# Side-chain swaps in a minibinder against a DUF1579 domain-containing protein

The target is a DUF1579 domain-containing protein from Alphaproteobacteria.

Target sequence: MFHKISFALAMGLCALPVSANSAEETPTAATPAQQFSAITSLVGKWDVEGNDVLKIHFEATAGGSVIVEKWMAGDRMHSLTIYHMDGDRLLATHYCPQGNQPRLAAGLSLDGGIRLTFQDATDLDSKESYQHDLHLSVKEDGSLIRSETYWGPEGAGDESSLMLTRAAG

Starting binder: NEEFVEVQLLFLMYKQGHSADPVIRKAREVAGDVIAAGDQEDIDQAARFLQFMRAHAGHNEELKATLDELIAQLEAQ

All structures and effects on binding described here are computed predictions, not measurements.

## Q8A + H18F

When Q8A + H18F is introduced, the predicted complex is about as tight as before. On helix 1, Ala8 still touches target Val53 but gives up glutamine's hydrogen bond to Asn51 and contact with Leu54. In the binder's loop, Phe18 lies against target Pro97 and Gln98, replacing a hydrogen bond to the latter. Gains and losses may cancel. The starting binder remains the template, the best design so far, on which the next mutant is built.

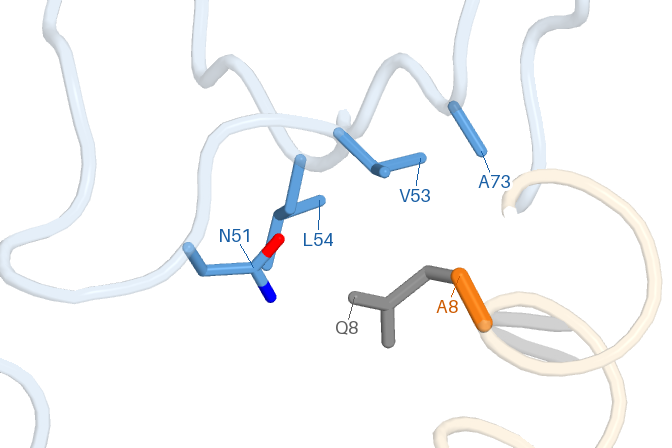
Q8A beside target Asn51, Val53, Leu54 and Ala73, with the old side chain gray, the new one orange and target residues blue. Each close-up shows one of several predicted models, with close polar atoms joined by dashes; the text counts only contacts that most of the models share.

## F4A + R48E

Relative to the template, F4A + R48E is predicted to strongly disfavor binding. Phe4 rests on target Val53, which alanine hardly reaches. Position 48, on helix 3, only grazes target Gly50 with either side chain. Lost nonpolar contact, charge reversal or both could be responsible.

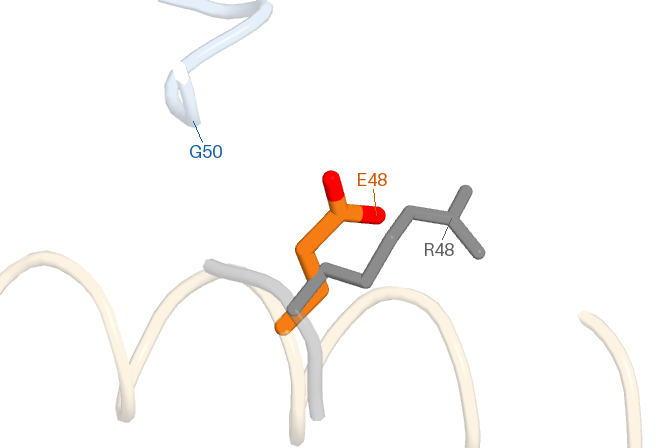
R48E near target Gly50.

## L12H + H18E

Calculations indicate that L12H + H18E greatly weakens the complex. In the template, Leu12 sits against target Trp71 and His78, while His18 hydrogen-bonds to target Gln98. The mutant cannot be placed reliably, but a polar histidine plausibly suits that aromatic patch less well than leucine.

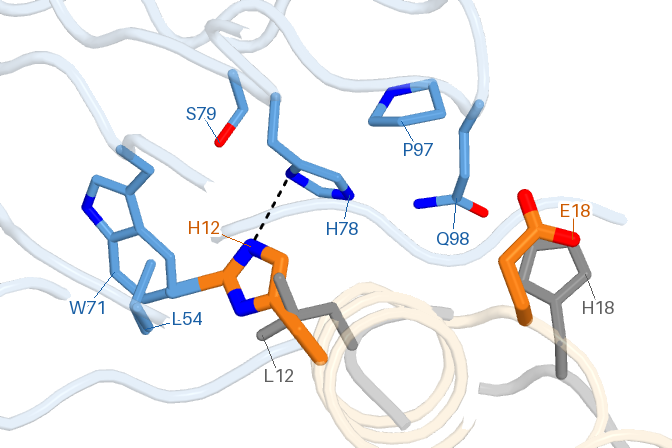
L12H + H18E, with target residues including Trp71, His78, Pro97 and Gln98.

## H18L + Q45R + M53F

With H18L + Q45R + M53F, the modelled complex is tighter. Leu18 exchanges a hydrogen bond to target Gln98 for packing, and Arg45 on helix 3 turns a hydrogen bond to target Asp52 into a salt bridge. Position 53 makes no lasting target contact before or after. Elsewhere, Glu2 pairs with target Arg76, Leu12 reaches target Leu54, and Gln16 trades hydrogen bonds to target Ser129 and Tyr150 for one to His78. No single swap can be credited, and all three enter the template.

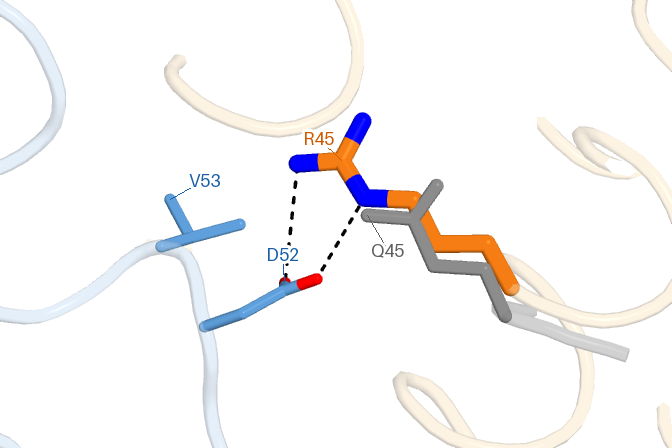
Q45R beside target Asp52 and Val53.

## V5E + Q16K

Against the new template, V5E + Q16K is expected to disfavor binding. Lys16, on helix 1, gains a salt bridge to target Glu148, but loses the hydrogen bond to target His78 and approaches the target's positive Arg146. Glu5 keeps valine's contact with target Ala73 and adds Gly74, while Glu2 loses its pairing with target Arg76. These costs may outweigh the new ion pair.

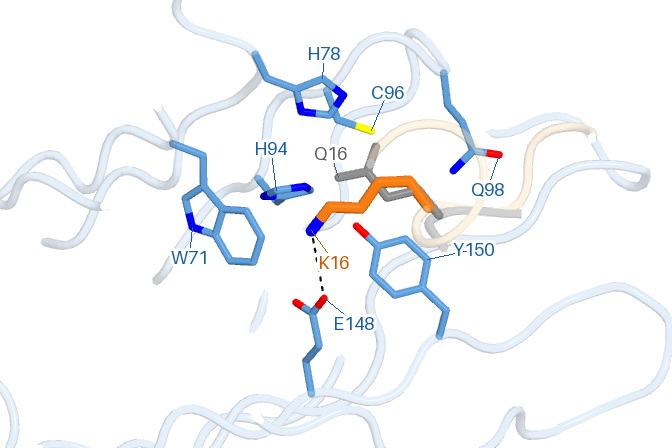
Q16K amid target residues including His78, Gln98, Glu148 and Tyr150.

## E6L + R48T

The calculations show E6L + R48T strongly disfavoring the complex. Glu6 and Arg48 only brush target Arg76 and Gly50, respectively, and neither replacement holds a contact. The binder shifts, losing the links from Leu12, Gln16 and Leu18 to target Leu54, His78 and Gln98. Such faint original contacts do not explain so large a change.

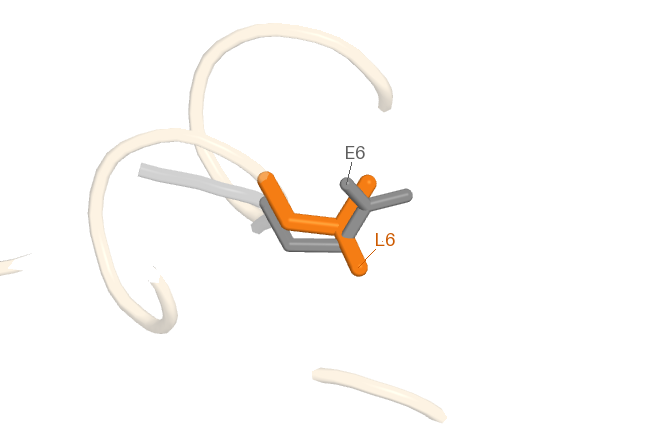
E6L, with the old binder laid onto the new pose and no target residue near enough to draw.

## Q8Y + H56A + H59E

When Q8Y + H56A + H59E is introduced, predicted binding is far weaker, and no dependable pose emerges. In the template, Gln8 hydrogen-bonds to target Asn51, His56 skims target Ser161 and Leu162, and loop residue His59 hydrogen-bonds to target Asp158. Tyrosine may be too bulky, or glutamate may repel the aspartate.

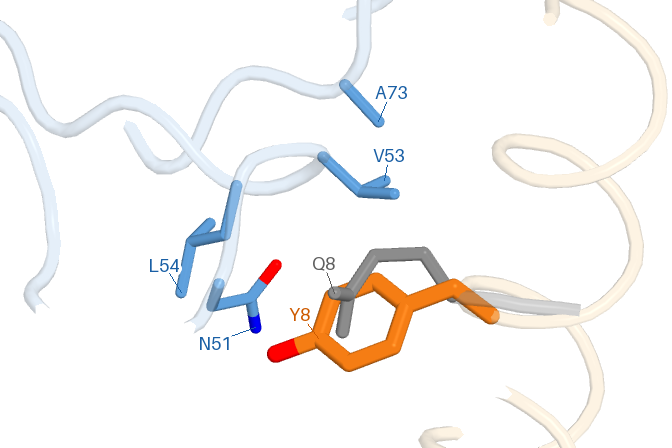
Q8Y with target Asn51, Val53, Leu54 and Ala73.

## E6Q + F52L

Relative to the template, E6Q + F52L is predicted to impair binding severely. Phe52, on helix 3, spans target Val48, Gly50, Asn51 and Leu162, whereas Glu6 is peripheral. Leucine may cover that surface less well than a flat ring, although the mutant's placement is uncertain and E6Q could contribute.

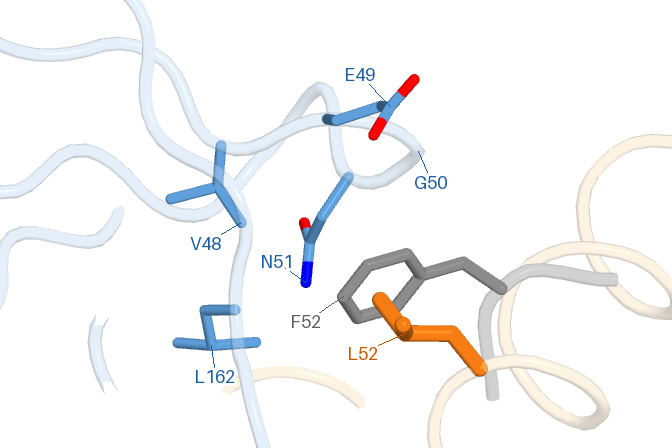
F52L with target Val48, Gly50, Asn51 and Leu162.

## R45P + F52L + H59R

Calculations indicate that R45P + F52L + H59R strongly disfavors the complex, leaving its geometry unresolved. Besides the Phe52 ring, the binder loses the side chains that engage target Asp52 and Asp158, and proline may distort helix 3. A second large loss involving F52L adds suspicion without isolating that swap.

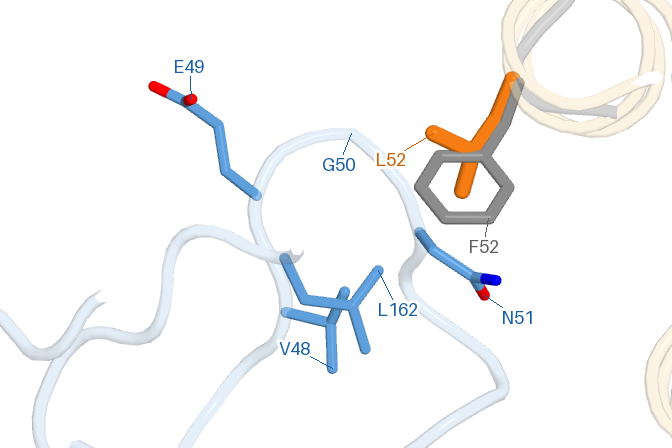
F52L, with the mutant laid onto the template's pose, near target Val48, Gly50, Asn51 and Leu162.

## L18R + F49S

With L18R + F49S, the modelled complex is weaker. Arg18 replaces leucine's packing with hydrogen bonds to target Gln98 and the Pro97 backbone. On helix 3, Ser49 loses phenylalanine's hold on target Asn51 and Val53. The added polar bonds apparently fail to repay the lost packing.

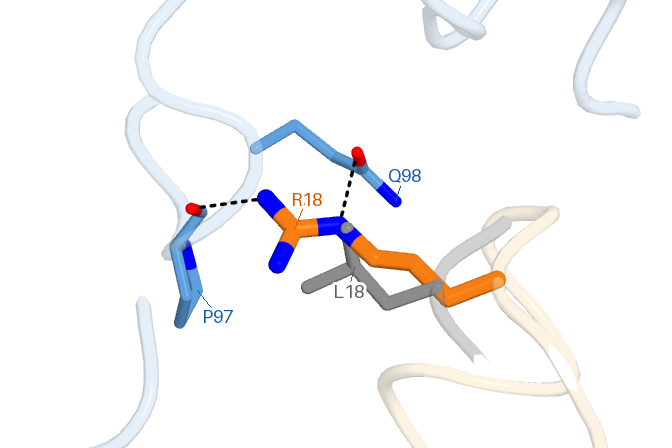
L18R beside target Pro97 and Gln98.

## Q8V + L9Q

Compared with the template, Q8V + L9Q is predicted to favor binding. Of glutamine's target contacts, Val8 retains only Val53. Leu9 lies against target Ala73, Arg76 and His78; Gln9 stays on Ala73 and hydrogen-bonds to His78, which may suit this partly polar surface. Nearby, Gln16 bonds to target Ser79, the Gly17 backbone bonds to target Gln98, and Leu18 reaches target Pro97. Both swaps are carried forward.

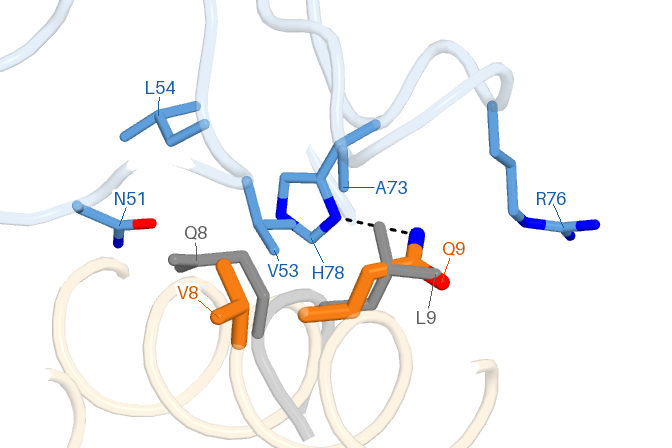
Q8V + L9Q among target Asn51, Val53, Ala73, Arg76 and His78.

## L18A + R45D

By calculation, L18A + R45D greatly weakens binding. Ala18 loses target Pro97 and scarcely reaches Gln98, while Asp45 forfeits the salt bridge to target Asp52. The hydrogen bonds just gained by Gln9, Gln16 and Gly17 also vanish. A larger residue at 18 may help seat the loop, though the swaps are not separated here.

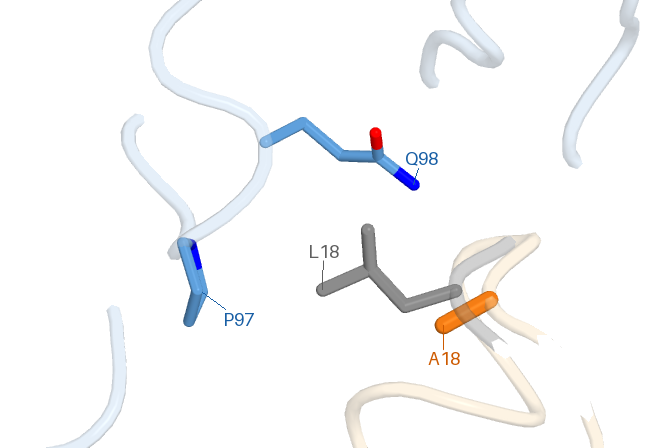
L18A beside target Pro97 and Gln98.

## Q9F + F49Y

When Q9F + F49Y is introduced, the predicted complex is much weaker. Phe9 leaves target Ala73 to lie against Arg76 and His78, with a backbone hydrogen bond to the latter. Tyr49 keeps target Val53, loses Asn51 and hydrogen-bonds to Asp52. Binder Glu6 and Met13 also gain interactions, so the contacts offer no clear explanation.

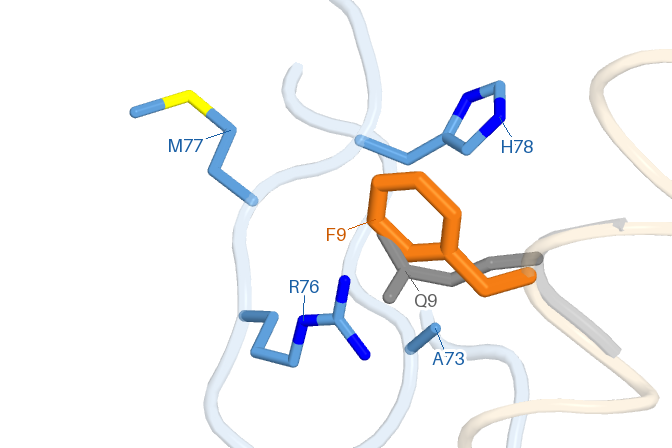
Q9F with target Ala73, Arg76, Met77 and His78.

## V8Q + F49L

Relative to the template, V8Q + F49L is expected to favor the complex. The restored Gln8 regains its hydrogen bond to target Asn51 and contacts with Leu54 and Ala73. Leu49 gives up target Asn51 but still covers Val53, suggesting that a ring is unnecessary there. Either swap could supply the gain, and both join the template.

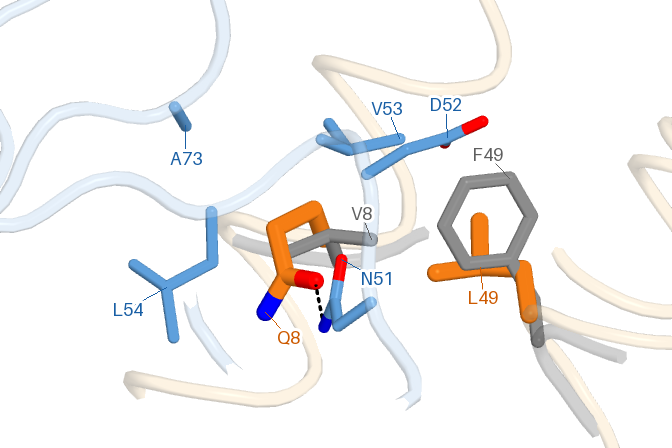
V8Q + F49L around target Asn51, Asp52, Val53, Leu54 and Ala73.

## K15M + R45E

Calculations indicate that K15M + R45E is roughly neutral, and the template stays. Position 15 only skims target Tyr150 and Ser160 either way. Glu45 replaces the salt bridge to target Asp52 with a like charge, but binder Arg48 takes over the pairing and His56 settles against target Leu162, which may compensate.

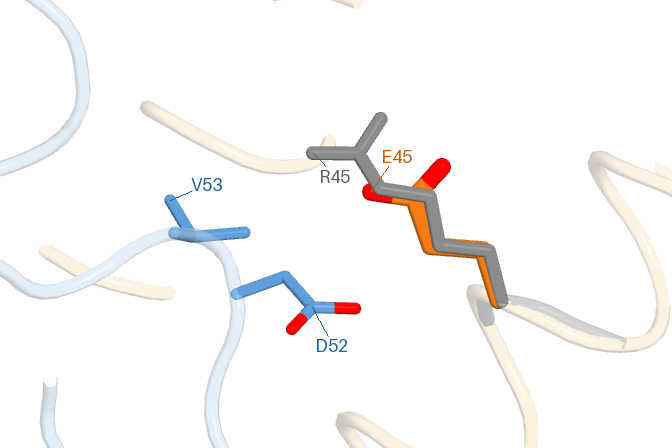
R45E beside target Asp52 and Val53.

## V5E + H56S

With V5E + H56S, predicted binding is essentially unchanged, and neither swap is kept. Glu5 holds target Ala73 and exchanges Arg76 for Gly74. Ser56 sheds only glancing contacts with target Ser160, Ser161 and Leu162. This tolerance points to Q16K as the likelier liability in V5E + Q16K, although the templates differ.

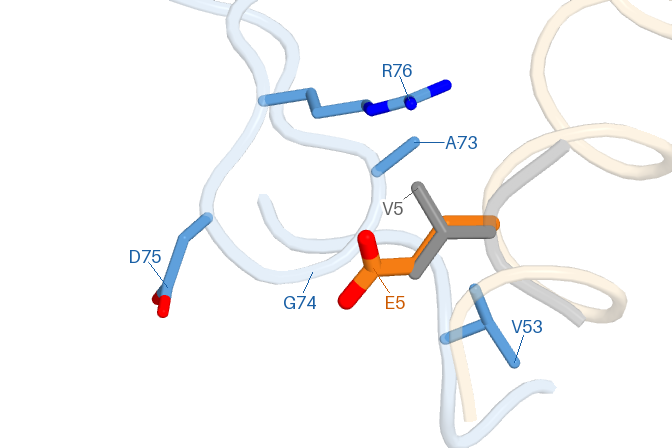
V5E near target Val53, Ala73, Gly74 and Arg76.

## The final design

The best design is the V8Q + F49L mutant, predicted to bind far better than the starting binder. Its net changes are L9Q + H18L + Q45R + F49L + M53F.

Final sequence: NEEFVEVQQLFLMYKQGLSADPVIRKAREVAGDVIAAGDQEDIDRAARLLQFFRAHAGHNEELKATLDELIAQLEAQ

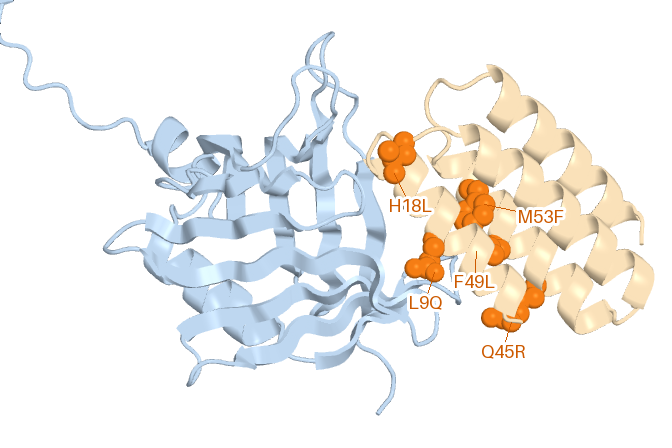
The final complex, with the target pale blue, the binder pale orange and side chains that differ from the start as orange spheres.

## What the target wants

Because the swaps come in groups, preferences at single positions are inferences. The predictions favor nonpolar cover: Leu12 on target Leu54, Trp71 and His78; Phe52 across target Val48, Gly50, Asn51 and Leu162; Leu49 on target Val53; and Leu18 against target Pro97 and Gln98.

Around these, they favor neutral hydrogen-bonding side chains: Gln8 for target Asn51, Gln9 for target Arg76 or His78, Gln16 for target His78 and Ser79, and His59 for target Asp158. Target Asp52 appears best served by an arginine, at binder position 45 or 48. Binder positions 5, 15 and 56 seem more tolerant.

The predictions argue against alanine at binder position 4 or 18, aromatic bulk at 8 or 9, histidine at 12, lysine at 16, proline or aspartate at 45, hydroxyl side chains at 49, leucine at 52, and glutamate or arginine at 59. They also favor keeping binder Glu6 and Arg48: despite their slight contacts, every mutant that replaces either is computed to bind far worse.